# Fitting a two-helix minibinder to a sigma-70 region 2 domain

A surface that mixes greasy side chains, clustered positive charges and exposed backbone poses a chemical problem: a binder must cover the nonpolar parts without burying polar groups unpartnered. The target here, an RNA polymerase sigma-70 region 2 domain-containing protein from bacterium HR14, offered such a surface.

Target sequence: MDIGVELLETLERLFERAKRICLKKGLNEQDAEDCAAEVRLHLLLHLQRGGLISYAYFLHVLRGCLADFWNSQLPTVPLEVADLCGGGSHSPSWN

Starting binder, 63 residues: MITKEDIIEIKADALTSLLKAIIKILEESGSASSETIKEITKINVELQNAVLDAADKLEEEEE

Folding the sequences together gives this model.
């Protein structure tokens, strides 16, 4: 399935925005770039399944990626935060 | 408290949900050609870029 030039440009805008948001939240350059790349991967998989890209879906994915990042950085994480990150259909074993 | 950013997110979700519903109706009626789906996808991309423009403008106003 062709993604198209306009879609690729939109994905680039979303990648840069995800990186900017991560930097504002206190992630360093490399972690921000890694998180933005994870978001982009989720968006690409969503498109491959025939889904539509939306700003709302982007934010949902970004929030999940940020939560997973913070859980991996804190040795003691409150259960309610861990539930948000690990309560989904997949274990938070992404390391 | 609902922020301007929350409103943008809600509008983006509503726009995409509407387009998804249209695609589903077309698929169920047997009218979902490859060209029609591509056109709907293009419209969605244009709408999401307009949403991103609004979000960028809101960010500039905070400066």
């Amino acid at each position: 399935m062709d993604i198209g030039v306009e879609l690729l440009e939109t994905l680039e805008r979303l990648f840069e925005r995800a990186k900017r948001i991560c930097l504002k939240k206190g992630l360093n350059e490399q972690d921000a770039e890694d998180c933005a790349a994870e978001v982009r991967l989720h968006l690409l998989l969503h498109l491959q399944r025939g889904g539509l890209i939306s700003y709302a879906y982007f934010l949902h994915v970004l929030r999940g990626c940020l939560a997973d990042f913070w859980n991996s950085q804190l040795p003691t994480v409150p259960l309610e935060v861990a539930d948000l990150c690990g309560g989904g259909s997949h274990s938070p074993s992404w390391n | 408290m609902i922020t301007k950013e929350d409103i943008i997110e809600i509008k983006a979700d509503a726009l995409t949900s509407l387009l998804k519903a249209i695609i589903k109706i077309l698929e169920e009626s047997g009218s979902a050609s490859s060209e029609t789906i591509k056109e709907i996808t293009k419209i969605n991309v244009e709408l999401q870029n307009a949403v991103l423009d609004a979000a960028d403008k809101l960010e500039e106003e905070e400066e």

All structures and changes in binding were predicted computationally, and none was measured at the bench.

The binder's first helix lay against target L52, S54, Y55, A56, L59 and R63. Its second ran from target I3 and E6 toward the basic stripe of R13, R17, R20 and K24, also touching the loop at target residues 52 to 54. Each variant was compared with the parent sequence, meaning the best design up to that point.

## N to I at position 44 and Q to H at position 48

These substitutions together presumably made the binder far inferior to the parent sequence. Binder N44 and Q48 had hydrogen-bonded to the backbone of target I53 and Y55, respectively. The variant had no reliable placement on the target. Isoleucine cannot make a side-chain hydrogen bond and histidine has a different reach, but their effects could not be separated.

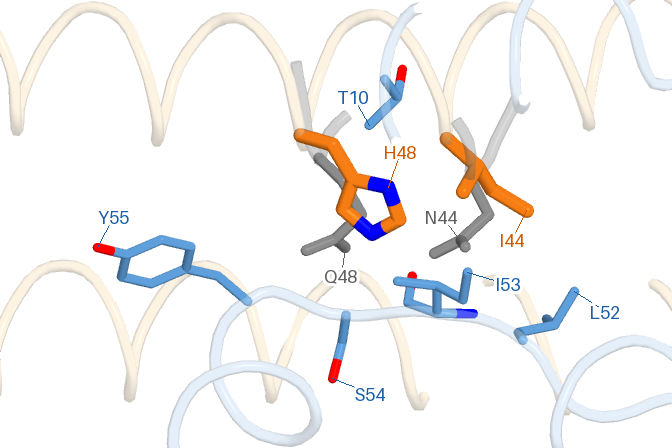
Binder substitutions N to I at 44 and Q to H at 48 near target L52, I53, S54 and Y55, with old side chains gray, new ones orange and target residues blue. Dashes in these pictures mark polar contacts in a single prediction; the description keeps to bonds found in a majority of the models.

## L to Q at position 52

Glutamine at binder position 52 was predicted to disfavor binding strongly. The leucine had rested against target R13, L14 and Y55, and without it no convincing complex emerged. A polar amide was probably costly to bury among these carbon-rich side chains.

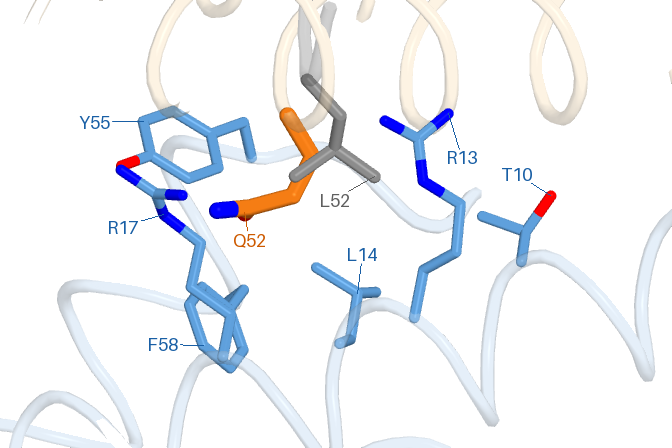
L to Q at binder position 52, overlaid on the earlier design's pose near target R13, L14 and Y55.

## N to Q at position 44

With glutamine introduced at position 44, predicted affinity fell sharply, and the binder's placement became uncertain. Glutamine keeps asparagine's amide but adds a methylene, which suggested that bonding to the target I53 backbone depended on reach as well as chemistry.

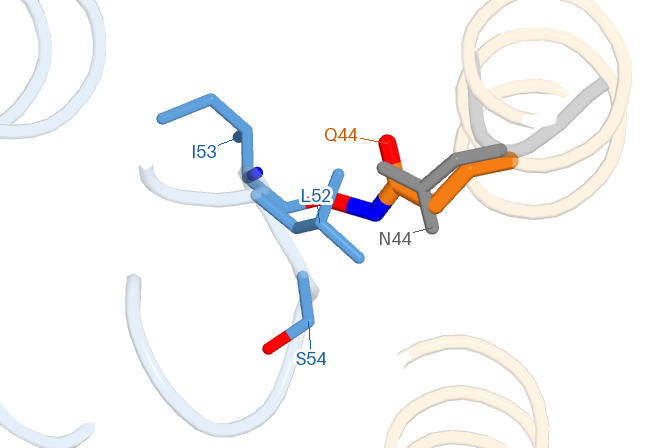
N to Q at binder position 44, beside target L52, I53 and S54.

## N to R at position 44

Arginine at position 44 presumably left the binder much weaker than the parent sequence. Again, no dependable binding arrangement was found. Arginine donates hydrogen bonds, but it is long and charged, and probably could not sit where asparagine had nestled against target L52 and I53.

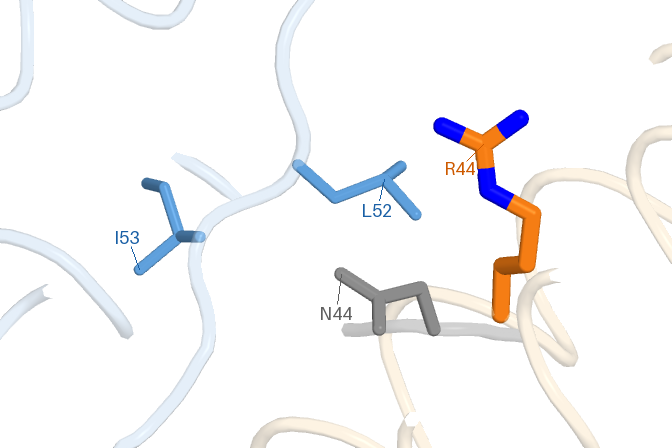
N to R at binder position 44, beside target L52 and I53.

## L to I at position 52

Isoleucine at binder position 52 favored binding in the prediction, and this variant became the parent sequence. It kept leucine's contacts with target R13 and L14 but not Y55, while binder T16 lost touch with target L52. These losses did not explain the gain. Isoleucine is similarly nonpolar but branches nearer the backbone, a shape that may have fitted better.

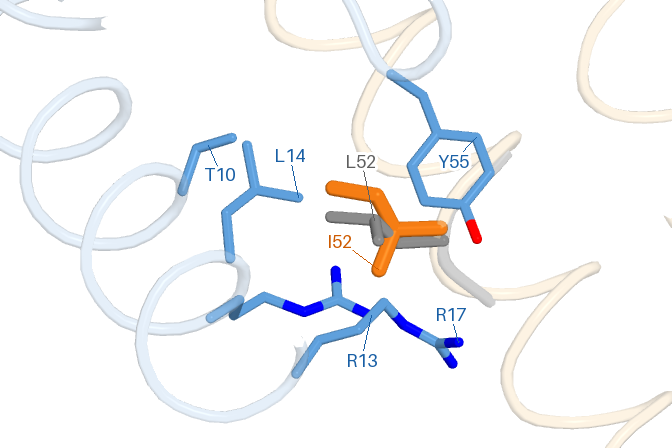
L to I at binder position 52, near target R13, L14 and Y55.

## K to L at position 42 and E to R at position 46

With both substitutions introduced, modelled affinity rose, and the pair was carried forward. Binder L42 lay against target I3 as the lysine had, now offering a wholly nonpolar side chain. Binder E46 had sat near the like charge of target E6, whereas R46 formed a salt bridge with it. Both changes made chemical sense, but neither was tested alone.

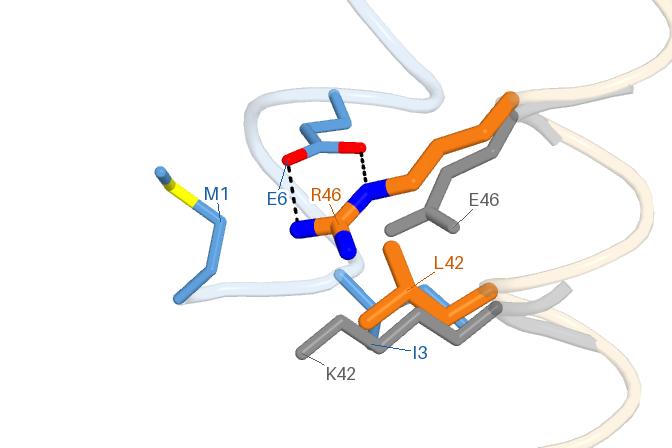
K to L at binder position 42 and E to R at 46, near target M1, I3 and E6.

## Q to Y at position 48

Tyrosine at position 48 presumably made the binder far poorer than the parent sequence. Binder Q48 had packed against target I53 and S54 while hydrogen-bonding to the Y55 backbone. The variant could not be placed with confidence, perhaps because a rigid ring could not reproduce the flexible amide's fit.

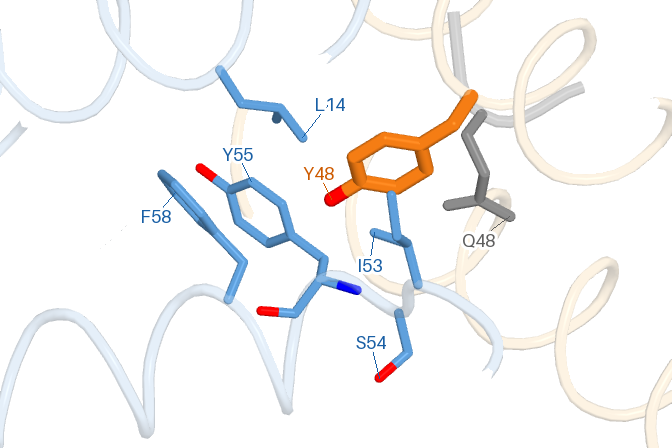
Q to Y at binder position 48, near target I53, S54 and Y55.

## T to L at position 16 and V to I at position 45

This pair was predicted to disfavor binding. Binder L16 kept threonine's contact with target S54 and also reached target L52, while I45 touched target E6 and L7 just as valine had. However, binder I23 and N44 no longer packed against target L52. Added bulk may have disturbed the fit, though either substitution could have been responsible.

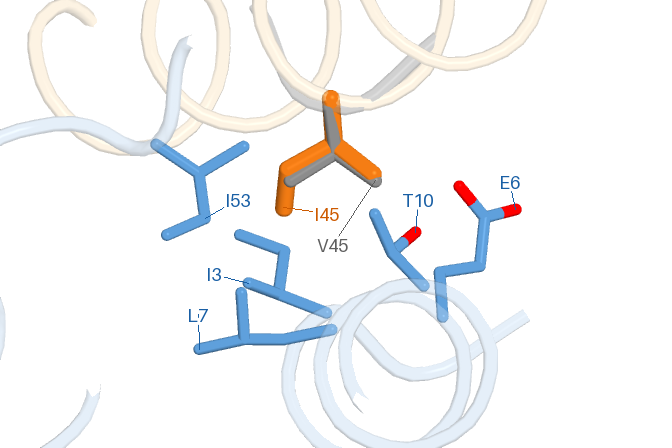
V to I at binder position 45, near target E6, L7 and T10.

## E to D at position 9

With aspartate at position 9, computed affinity dropped steeply. Like the glutamate, it touched target A56 and L59 and formed a salt bridge with R63. It also met target Y55, but binder A12 and A55 lost their contacts with that ring. The shorter side chain may have kept its salt bridge at the expense of neighboring packing.

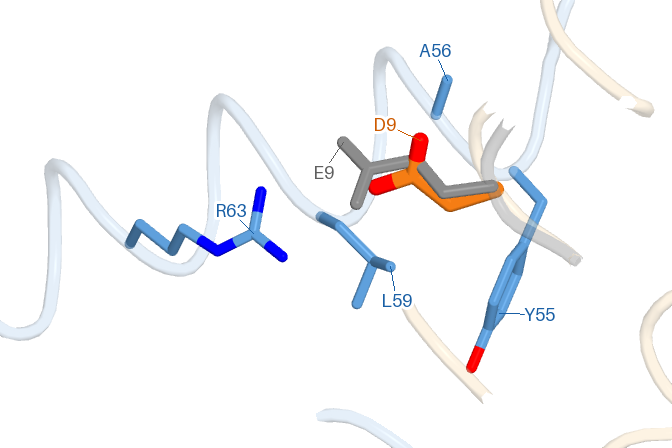
E to D at binder position 9, near target Y55, A56, L59 and R63.

## N to A at position 44

Alanine at position 44 presumably made the binder greatly inferior to the parent sequence, and no trustworthy complex was obtained. Since alanine is small, crowding could not account for every loss at this position. The likelier common cause was removal of asparagine's well-placed hydrogen bond to the target I53 backbone.

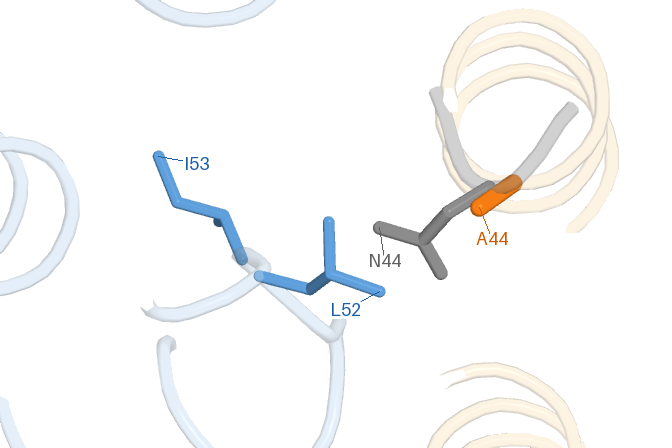
N to A at binder position 44, beside target L52 and I53.

## A to S at position 12

Serine at position 12 was predicted to favor binding and joined the parent sequence. Alanine had simply touched target Y55. Serine packed against target Y55 and A56 and hydrogen-bonded to their backbone and to S54, although binder I23 lost contact with target L52. A small hydroxyl apparently satisfied polar groups at the start of this target helix while taking little extra room.

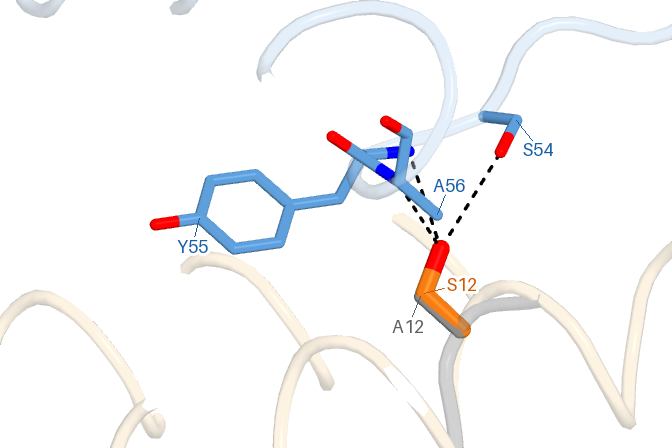
A to S at binder position 12, near target S54, Y55 and A56.

## E to T at position 5

With threonine at position 5, predicted affinity fell. Neither side chain touched the target consistently, so direct contacts offered no explanation. Weaker long-range attraction to the basic site, or threonine's lower preference for helices, might have contributed.

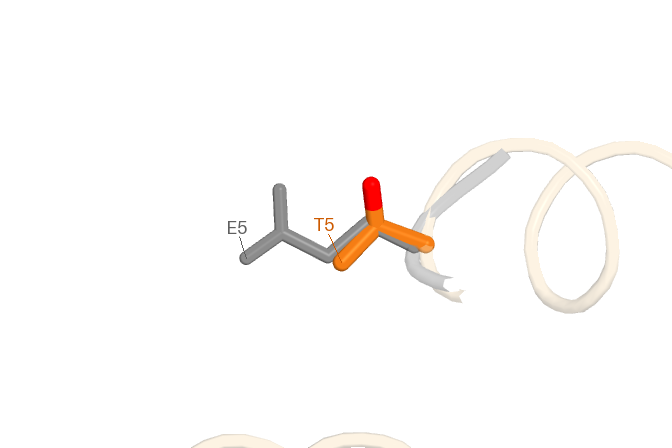
E to T at binder position 5, with no target residue close enough to be drawn.

## K to L at position 20

Leucine at binder position 20 presumably left binding on par with the parent sequence, which was retained. Both residues lay against target L52. Lysine's hydrocarbon stem probably already supplied what this contact needed.

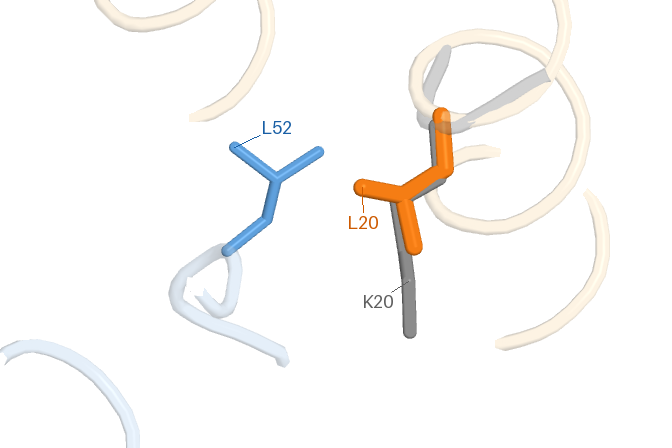
K to L at binder position 20, beside target L52.

## D to I at position 13

Isoleucine at binder position 13 had a roughly neutral influence on predicted binding and was not kept. It packed against target A56, which aspartate had only grazed, and binder E63 gained a salt bridge with target K24. Meanwhile, binder S12 lost its hydrogen bond to target S54, and Q48 its contact with target I53. Gains and losses may have cancelled.

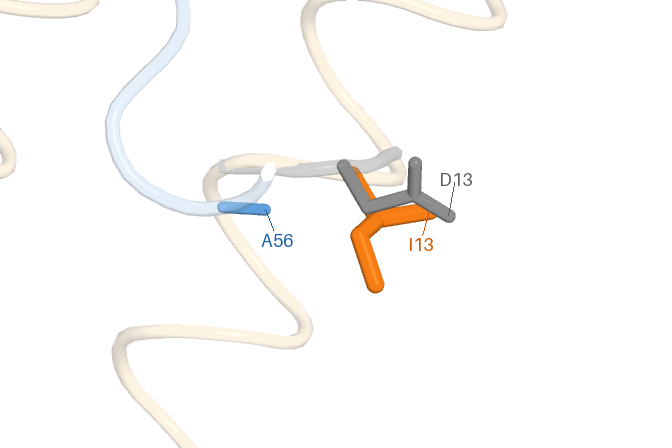
D to I at binder position 13, beside target A56.

## E to N at position 9

With asparagine at position 9, modelled affinity fell heavily. Packing against target A56 and L59 survived, but the salt bridge with R63 vanished, as did the hydrogen bond from binder S12 to target S54. Charge alone could not be the explanation, because aspartate had also fared badly. Both replacements were shorter, suggesting that glutamate's length mattered.

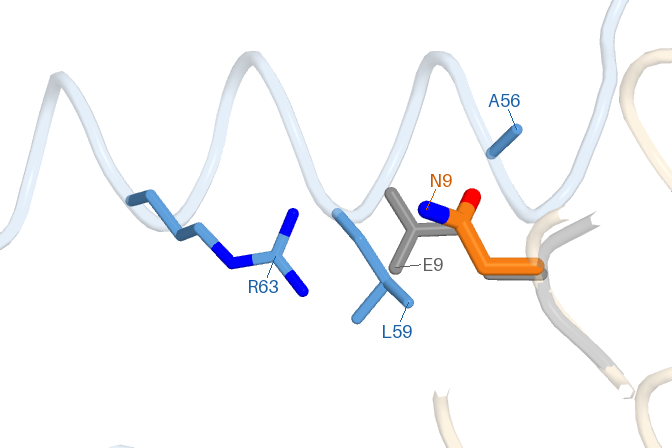
E to N at binder position 9, near target A56, L59 and R63.

## E to L at position 59

Leucine at binder position 59 presumably made binding weaker than in the parent sequence. Glutamate had formed salt bridges with target R17, R20 and K24, whereas leucine merely rested against K24. Nonpolar contact was apparently a poor exchange for complementary charge on this basic stripe.

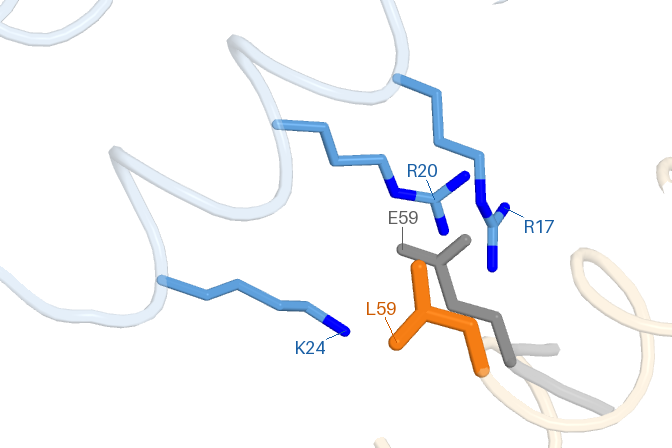
E to L at binder position 59, near target R17, R20 and K24.

## K to L at position 38 and D to F at position 53

Together, these substitutions disfavored binding in the model. Binder position 38 only brushed target I3 before and after. Binder F53 made scant contact with target R13, where aspartate had formed a salt bridge. Binder N49 also lost a backbone hydrogen bond with target R13, and binder S12 and Q48 lost interactions with the target loop. The missing salt bridge was a plausible cause, but was not tested separately.

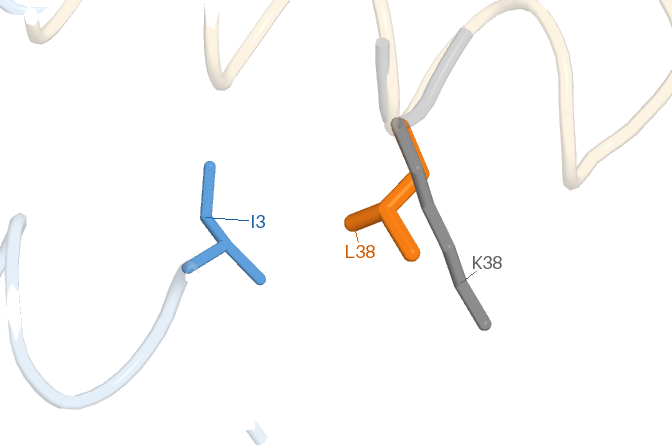
K to L at binder position 38, beside target I3.

## S to M at position 12

With methionine at position 12, predicted affinity fell markedly. Serine's hydrogen bonds disappeared, methionine found no stable contact, and binder I8 and A55 came away from target Y55. New interactions of binder E5 with target R17 and Y55 hinted at a shifted helix. A space that accepted alanine and serine was probably too tight for methionine.

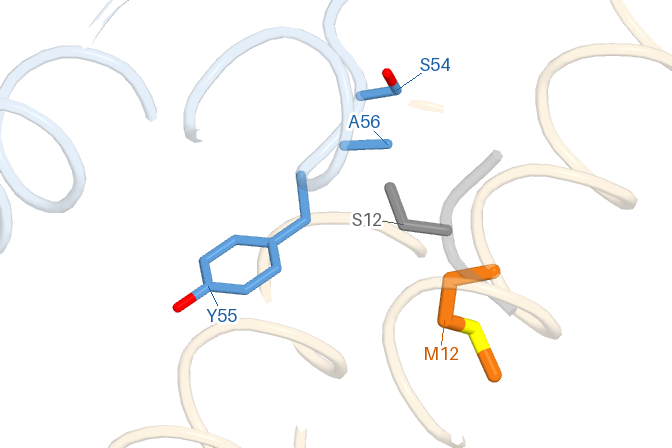
S to M at binder position 12, near target S54, Y55 and A56.

## I to W at position 52

Tryptophan at binder position 52 presumably made the design far inferior to the parent sequence. In that parent, isoleucine touched target Y55 as well as R13 and L14, but the variant had no credible docked arrangement. The large indole probably overfilled a site suited to leucine or isoleucine.

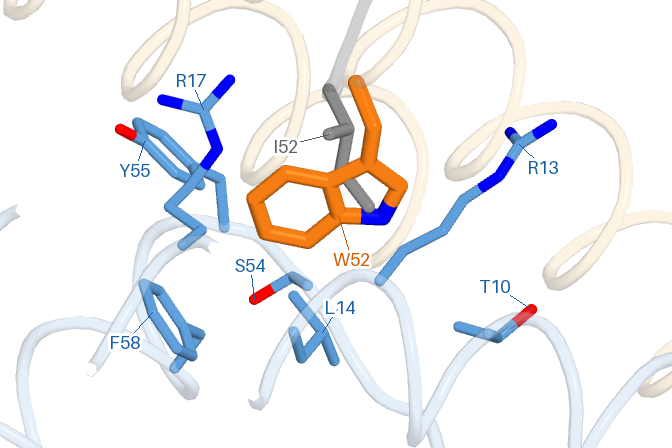
I to W at binder position 52, near target R13, L14 and Y55.

## What this target wants from a binder

The best design combined A to S at position 12, K to L at 42, E to R at 46 and L to I at 52. It formed a confidently modelled interface and was predicted to bind far better than the starting binder.

Final sequence: MITKEDIIEIKSDALTSLLKAIIKILEESGSASSETIKEITLINVRLQNAVIDAADKLEEEEE

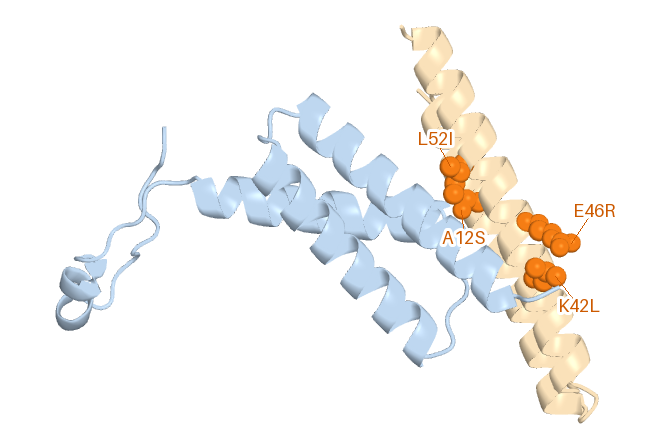
The final complex, with the target pale blue, the binder pale orange and side chains that differ from the start shown as orange spheres.

The predictions favored compact, accurately placed polar groups along the target backbone from I53 to A56: binder N44, Q48 and S12. Binder position 52 called for a medium-sized aliphatic side chain against target R13, L14 and Y55, with isoleucine preferred over leucine.

Around this center, the predictions favored complementary charge. Binder E9 reached target R63, with its length apparently important, while binder D53, D56 and E59 faced the basic stripe, although D56 was never varied. At the other end of the second helix, binder L42 against target I3 and R46 against target E6 were favored as a pair.

The changes to avoid, according to these predictions, were replacing the amides at binder positions 44 and 48, shortening position 9, adding bulk at 12, and putting an amide or a large ring at 52. Trading acids on the basic stripe for hydrophobic residues was also disfavored, and extra hydrophobicity at binder positions 13 and 20 brought no predicted benefit.